The target is a DUF1488 family protein from Gammaproteobacteria: MEEWTFDYDDHEYKINPRSIEFVGACNGNRYVFRVLASTLNDFFETADDRESAIDNYLENMDDIHRAAESVAAENEENEDSPHFYIEAEDLAEFC

The starting design is an 88-residue helical minibinder: SEEAKRRALESFERASDNLEDLIRKAEENGRPVSPKKVGIHLRAVERLYRKALASGVDQEYARRRYDAVVERGLERVERELEAERRAQ

Predicted structure:
Amino acid sequence: MEEWTFDYDDHEYKINPRSIEFVGACNGNRYVFRVLASTLNDFFETADDRESAIDNYLENMDDIHRAAESVAAENEENEDSPHFYIEAEDLAEFC
Amino acid sequence: SEEAKRRALESFERASDNLEDLIRKAEENGRPVSPKKVGIHLRAVERLYRKALASGVDQEYARRRYDAVVERGLERVERELEAERRAQ
Repeated sequence: MEEWTFDYDDHEYKINPRSIEFVGACNGNRYVFRVLASTLNDFFETADDRESAIDNYLENMDDIHRAAESVAAENEENEDSPHFYIEAEDLAEFC
Repeated sequence: SEEAKRRALESFERASDNLEDLIRKAEENGRPVSPKKVGIHLRAVERLYRKALASGVDQEYARRRYDAVVERGLERVERELEAERRAQ
């Protein structure tokens, strides 16, 4: 049984593209997940800016982390970071 | 595999439940729900329905569940679009 951990403060807002990247650990390995700022802001129906994306992530972090576990279970990680992407449909499943 | 089948069923049911909950909460609170957001949920349900069928989930059960949630989602979209039209 695989156990994922996600740290509360282990995220960063990125540019190119505008996104939030966060880190999860499983079986001693660390993986980077990316969700676009526009994906968060569109789904949660907020203004499309940096502060809104960060707020949407923080307010829904538990659900987004559950989405991340599912994405990692269903997909091969990319060779280069970010290893996994979270899409709007993943948010619809978990949030 | 049986694990893959179970996971596919769970994902399909979760997405279906989430869409129903979205609509139910909007009704309980008397609040509108964006047709765009319902659309995102419907696409997620459709994708996961197809994946569940491909994984060997019971076809009759999955079809019935899928048809019910899609009908509810489309009905809500129609209601929201009608409300937008009246507000213009």

The site is mostly helical and rich in acids, including the target's Asp42, Glu74, Glu89, Asp90 and Glu93, with nonpolar surface from Phe43, Ala88, Ala92 and Phe94. The binder meets it with helices 1 and 2. All structures and binding outcomes here are computational estimates, and none has been measured. Every swap is in the binder, and each variant is compared with the template, meaning the best design so far.

The first variant combines R7M, S11T and A44L, and it comes out far behind in the prediction. In the template, Arg7 grazes the target's Ala73 and Glu74, Ser11 hydrogen bonds to Glu93, and Ala44 rests against Glu89. The variant yields no reliable docked structure. Leucine may be too bulky for position 44, but any of the three swaps could be responsible.

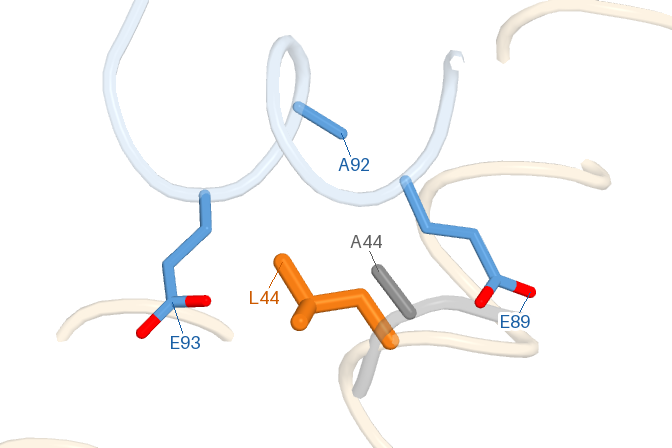
A44L near the target's Glu89, Ala92 and Glu93, with the old side chain in gray, the new one in orange and target residues in blue. Throughout, dashed lines are the polar contacts of just the one model drawn; only those that persist from model to model count as bonds in the text.

L48K is predicted to improve binding. Leu48 only lies against the target's Glu93, whereas lysine forms salt bridges with both Glu74 and Glu93. A flexible cation plausibly suits the space between two carboxylates better than a hydrocarbon does. Nearby, the binder's Arg47 gains a bridge to Asp90, and its Lys51 loses one to Glu74. This variant becomes the template.

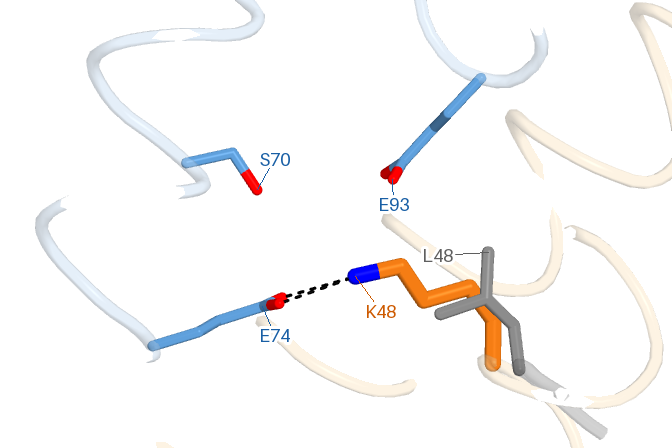
L48K with the target's Ser70, Glu74 and Glu93.

Together, R14K, S34Y and R47K are predicted to diminish binding sharply. Arg14 packs against the target's Glu93 and Phe94 and bridges to Glu93, while lysine keeps only the Glu93 packing. Lys47 just brushes Asp90, where arginine makes a salt bridge, and position 34 grazes Glu45 either way. Both lysines preserve the charge, so arginine's reach and broad guanidinium group may matter at one or both positions.

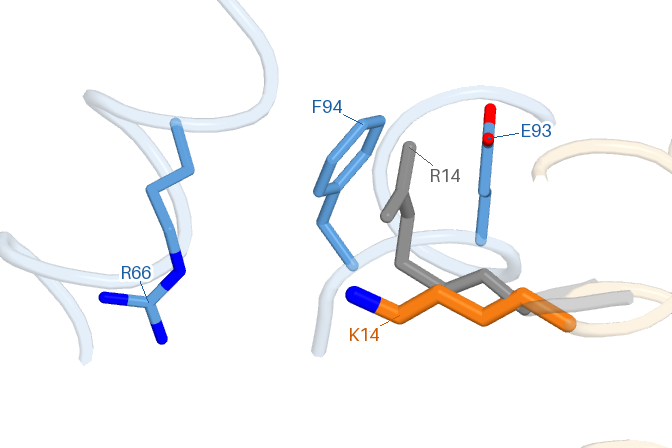
R14K beside the target's Arg66, Glu93 and Phe94.

A variant with S11K, I40N and R47Y is predicted to be strongly deleterious. It changes the residues that hydrogen bond to the target's Glu93, pack against Ala88 and pair with Asp90, respectively. No dependable pose emerges, so I can't tell which change costs most.

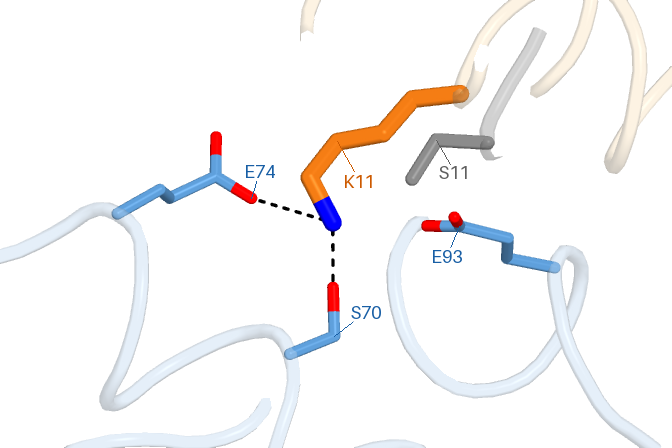
S11K with the target's Ser70, Glu74 and Glu93.

A15L comes out behind in the prediction. Ala15 makes only glancing contact with the target's Glu93, while leucine packs against both Ala92 and Glu93, and the binder's Lys51 regains its Glu74 bridge. The added contacts don't account for the result. One possibility is that leucine crowds a carboxylate that needs polar partners.

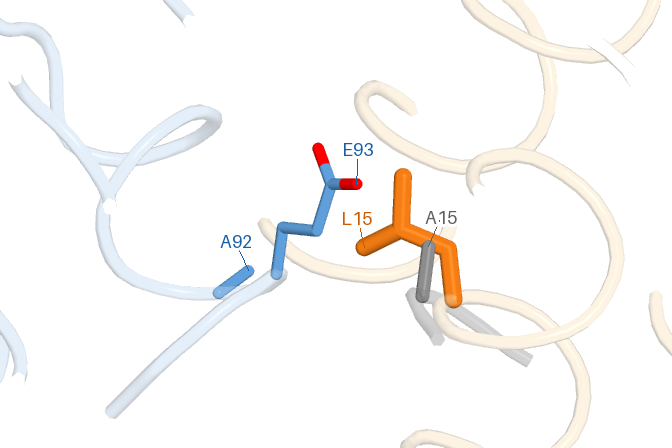
A15L next to the target's Ala92 and Glu93.

N18D is predicted to destabilize the complex severely. Asn18 hydrogen bonds to the backbone of the target's Ala92 and Glu93, and the aspartate variant has no trustworthy pose. The two side chains are nearly the same shape, but aspartate lacks the amide's hydrogen bond donor. It probably also puts an unwelcome negative charge beside backbone carbonyls and an acidic surface.

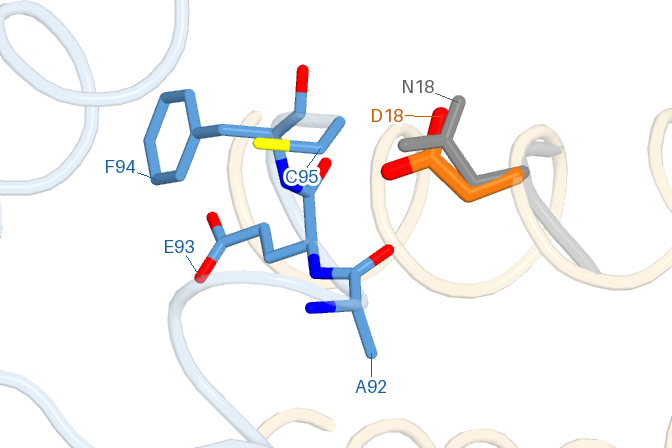
N18D, with the variant laid onto the earlier design's pose, near the target's Ala92, Glu93, Phe94 and Cys95.

K36S is predicted to be neutral. Lys36 forms a salt bridge with the target's Asp42, and serine makes no lasting contact. That bridge apparently contributes little, as often happens when water competes well for both charges. The template keeps Lys36.

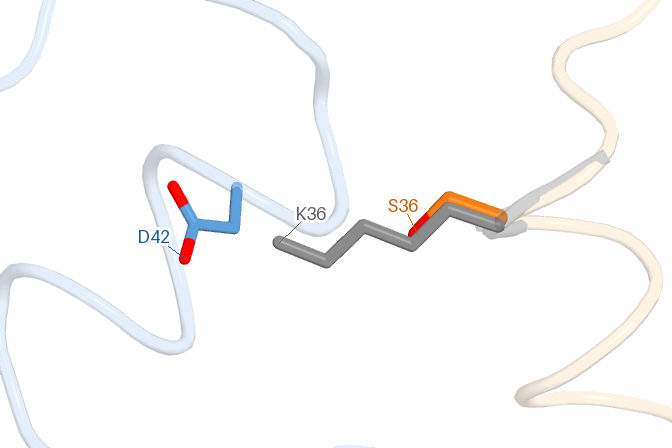
K36S and the target's Asp42.

With E3K, S34H and I40L, the design falls far behind in the prediction. Position 3 stays clear of the target, and His34 skims Glu45 just as serine does. Ile40 packs against the target's Ala88, while leucine touches Phe43, Ala88 and Glu89, and the binder's Lys51 again bridges to Glu74. These contacts offer no clear explanation. Leucine's different branching could alter how the helix sits, but that swap isn't tested alone.

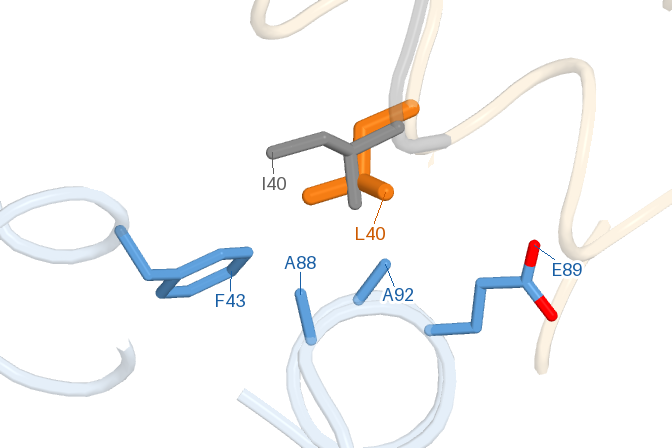
I40L among the target's Phe43, Ala88, Glu89 and Ala92.

For R43A, predicted binding is about unchanged. The salt bridge from Arg43 to the target's Glu89 gives way to simple packing, and the binder's Asn18 picks up a hydrogen bond to the Cys95 backbone. The bridge looks dispensable, though the new bond might mask a loss. Arg43 stays in the template.

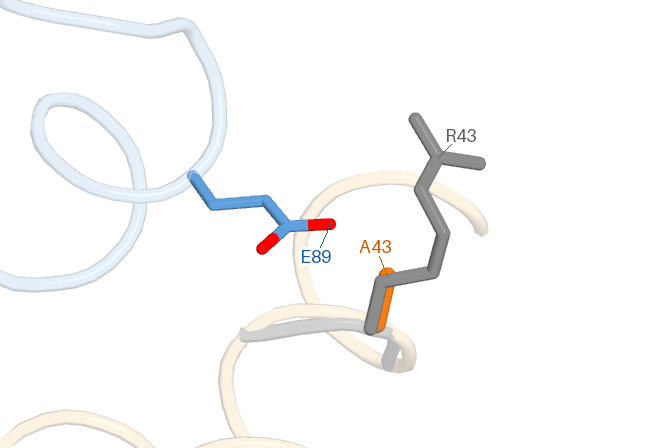
R43A beside the target's Glu89.

S11A is predicted to impair binding. Ser11 hydrogen bonds to the target's Glu93, whereas alanine only brushes Glu74 and Glu93. Since the swap removes just the hydroxyl, this is fairly direct evidence that the bond helps in the model.

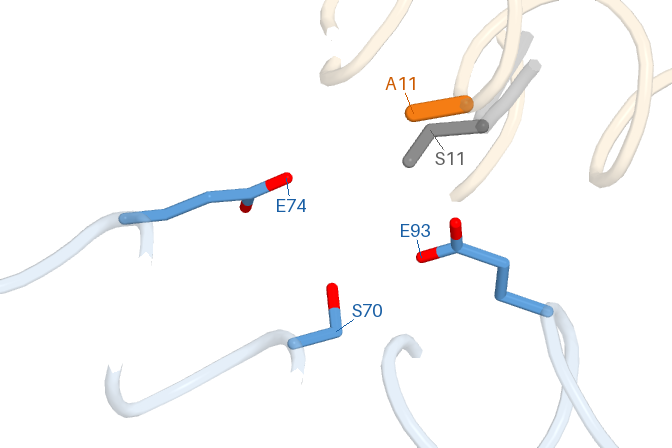
S11A with the target's Ser70, Glu74 and Glu93.

Combining R7M, K37E and I40M is predicted to be highly deleterious. In the template, Arg7 grazes the target's Ala73, Lys37 packs against Phe43 and hydrogen bonds to its backbone, and Ile40 sits on Ala88. The variant cannot be placed with confidence. Reversing the charge at 37, close to the target's Glu45, is a reasonable suspect, but the methionines may contribute too.

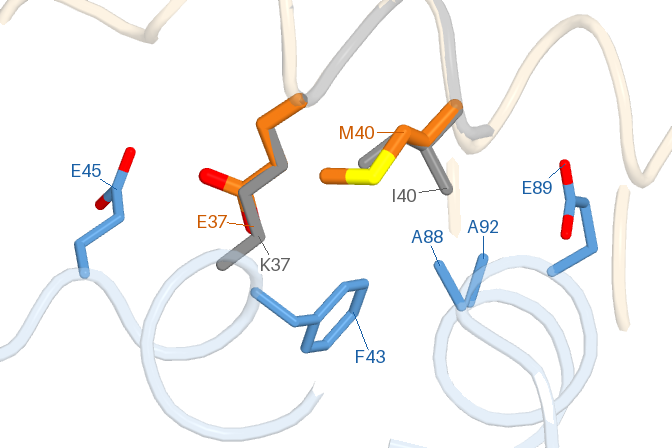
I40M and K37E, with the variant laid onto the earlier design's pose, near the target's Phe43, Glu45, Ala88, Glu89 and Ala92.

K36L comes out level in the prediction. The bridge to the target's Asp42 disappears and leucine finds no stable partner, while the binder's Lys37 gains a bridge to Glu45. As with serine, position 36 seems able to do without its charge.

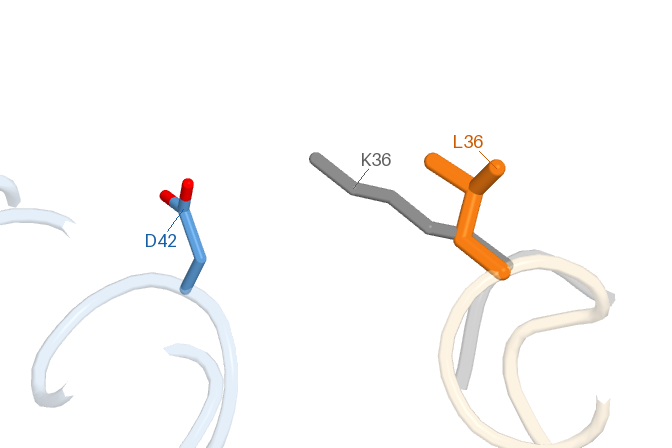
K36L and the target's Asp42.

R14D is predicted to diminish binding greatly. Arginine's salt bridge to the target's Glu93 and its packing against Glu93 and Phe94 all vanish, leaving aspartate close to Glu93, a like charge. Escaping the nearby positive charge of the target's Arg66 evidently doesn't compensate, nor does a new bond from the binder's Asn18 to the Cys95 backbone. Repulsion probably adds to the cost of the lost contacts, which the earlier lysine also partly gives up.

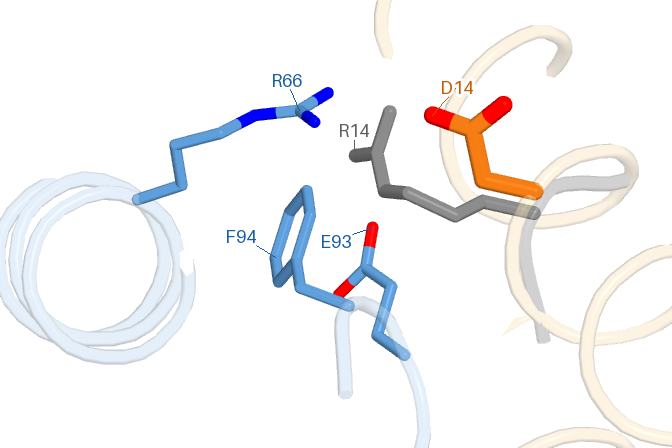
R14D beside the target's Arg66, Glu93 and Phe94.

The prediction for K36R is essentially neutral. Arginine bridges to the target's Asp42 just as lysine does. Keeping or dropping this pair makes little difference, and the template is unchanged.

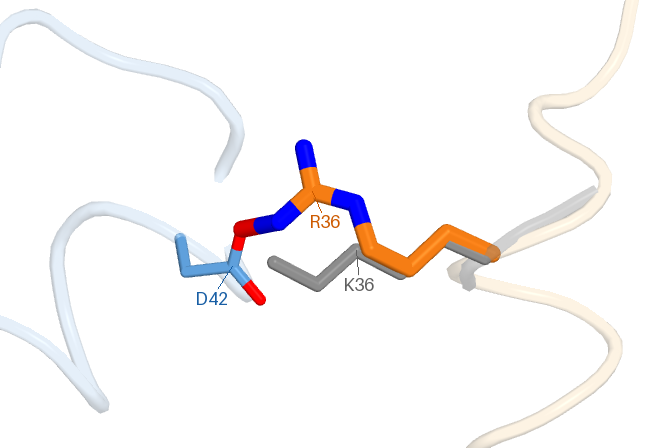
K36R and the target's Asp42.

E3Q, S11N and R47A together are predicted to impair binding. Position 3 still has no steady contact. Asn11 hydrogen bonds to the target's Glu74 instead of Glu93, and Ala47 gives up the Asp90 bridge, while the binder's Lys48 adds some packing against Glu93. Either lost interaction could explain the decline, and the one at position 11 would agree with the S11A result.

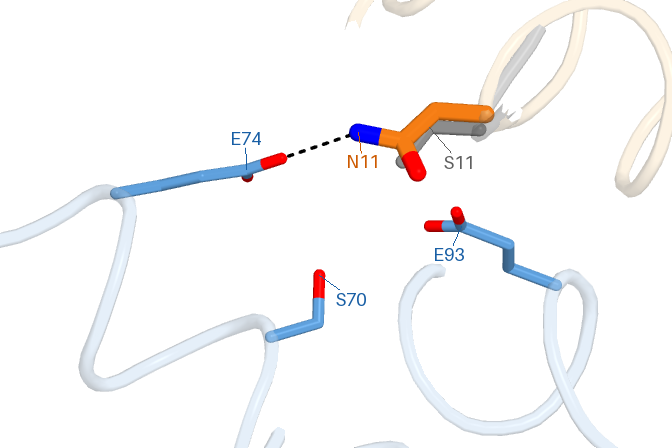
S11N with the target's Ser70, Glu74 and Glu93.

A variant carrying N18K, K51R and V77I is predicted to boost binding. Lys18 trades asparagine's backbone hydrogen bonds for packing against the target's Glu93 and Phe94. Where Lys51 only grazes Glu74, arginine packs against it, forms a salt bridge and hydrogen bonds to its backbone. Position 77, in helix 3, has no steady target contact before or after.

Arg51 is an appealing explanation, though no swap is isolated. The result also suggests that Asn18's backbone bonds are replaceable, so the trouble with aspartate there is more likely its charge. All three swaps go into the template.

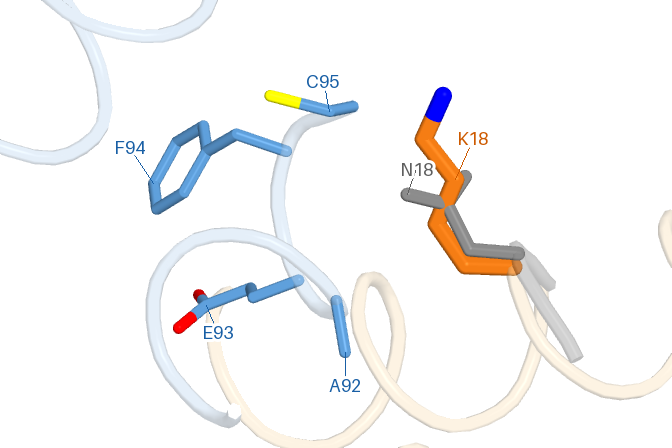
N18K near the target's Ala92, Glu93, Phe94 and Cys95.

Against this new template, K18N, S34Y and K48V come out behind in the prediction. Asn18 exchanges the packing for its old bonds to the target's Ala92 and Glu93 backbone, and Tyr34 settles against Glu45. Val48 hardly reaches Glu93 and loses both of lysine's salt bridges.

Elsewhere, the binder's Arg7 bridges to Glu74, Lys37 bridges to Glu45 and Arg47 packs against Glu89, but these gains apparently fall short. Given the L48K result, losing Lys48 is a likely cause, and the reversion at 18 may share in it.

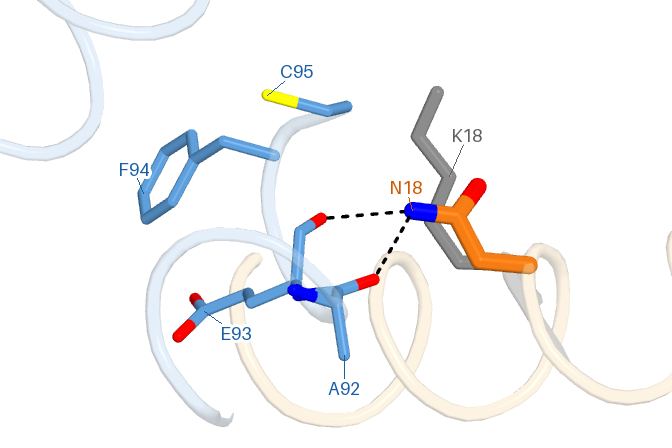
K18N near the target's Ala92, Glu93, Phe94 and Cys95.

S11R, K36H and R43H are jointly predicted to destabilize the complex by a wide margin. Arg11 abandons serine's bond to the target's Glu93 to pack and pair with Glu74. His36 replaces the Asp42 salt bridge with a hydrogen bond, and His43 keeps the Glu89 packing but loses the bridge. Positions 36 and 43 tolerate other single swaps, which points toward Arg11 without proving it. Even on an acidic surface, an extra cation may not be worth the loss of a well-placed hydroxyl.

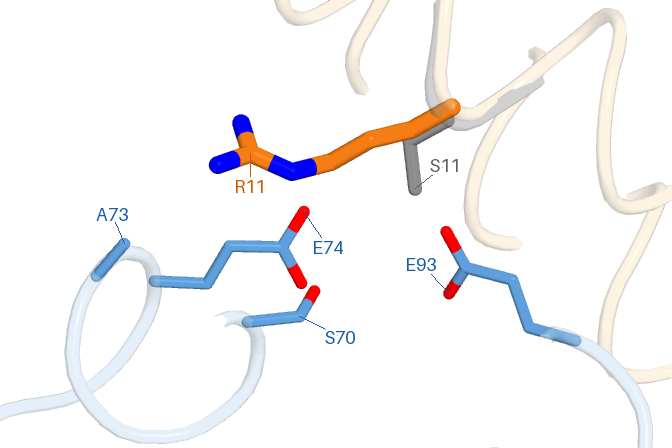
S11R with the target's Ser70, Ala73, Glu74 and Glu93.

A44P is predicted to be severely deleterious. Ala44 lies against the target's Glu89, and with proline no convincing complex is found. Proline lacks the backbone NH needed within a helix, so it probably distorts helix 2, which carries much of the interface.

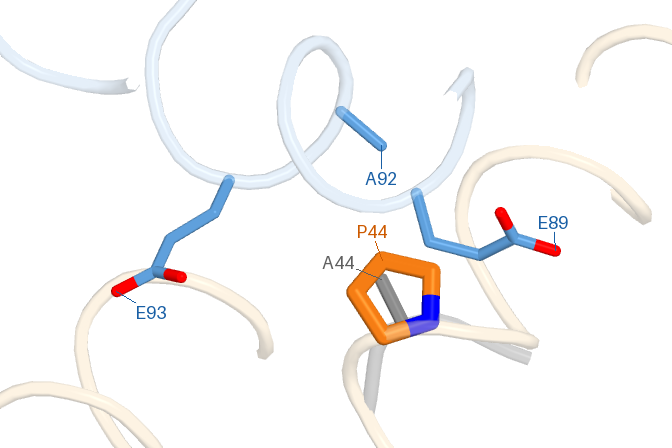
A44P, with the variant laid onto the earlier design's pose, near the target's Glu89, Ala92 and Glu93.

The best design overall carries N18K, L48K, K51R and V77I. It comes out far ahead of the start in the prediction, with a confidently modelled interface.

Its sequence is: SEEAKRRALESFERASDKLEDLIRKAEENGRPVSPKKVGIHLRAVERKYRRALASGVDQEYARRRYDAVVERGLERIERELEAERRAQ

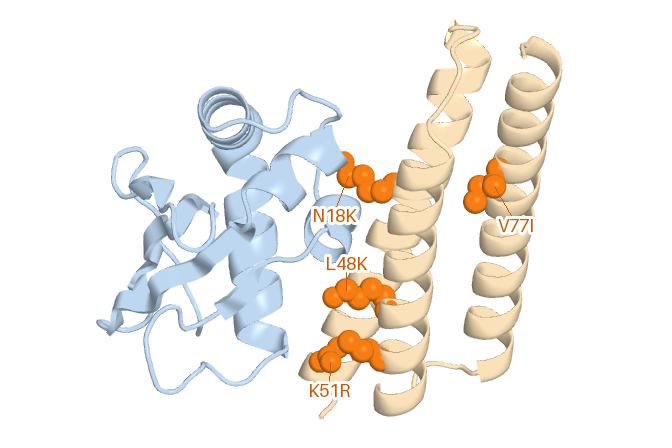
The whole final complex, with the target in pale blue, the binder in pale orange and the side chains that differ from the start as orange spheres.

For this target, the predictions favor a binder built around the target's Glu93 and Glu74. On the binder, that means a small hydroxyl at 11 to bond with Glu93, an arginine at 14 to pair with Glu93 and cover Phe94, and a lysine at 48 to span both glutamates. Lys18 against Glu93 and Phe94 and Arg51 against Glu74 are favored as part of a group, along with Ile77, which has no evident interface role.

The predictions also favor keeping alanine at binder positions 15 and 44. Lys37 and Ile40 against the target's Phe43 and Ala88, and Arg47 against Asp90, are sensible to retain, although they are only changed alongside other swaps. The binder's His41 packs against Ala92 and is never varied. Positions 36 and 43 look the most forgiving, despite their salt bridges.

What the predictions disfavor is an acid at binder position 14 or 18, loss of the serine at 11, extra bulk at 15 and proline at 44. Positive charge appears to help where it fits between or against particular carboxylates, but an added contact or salt bridge does not by itself mean better predicted binding.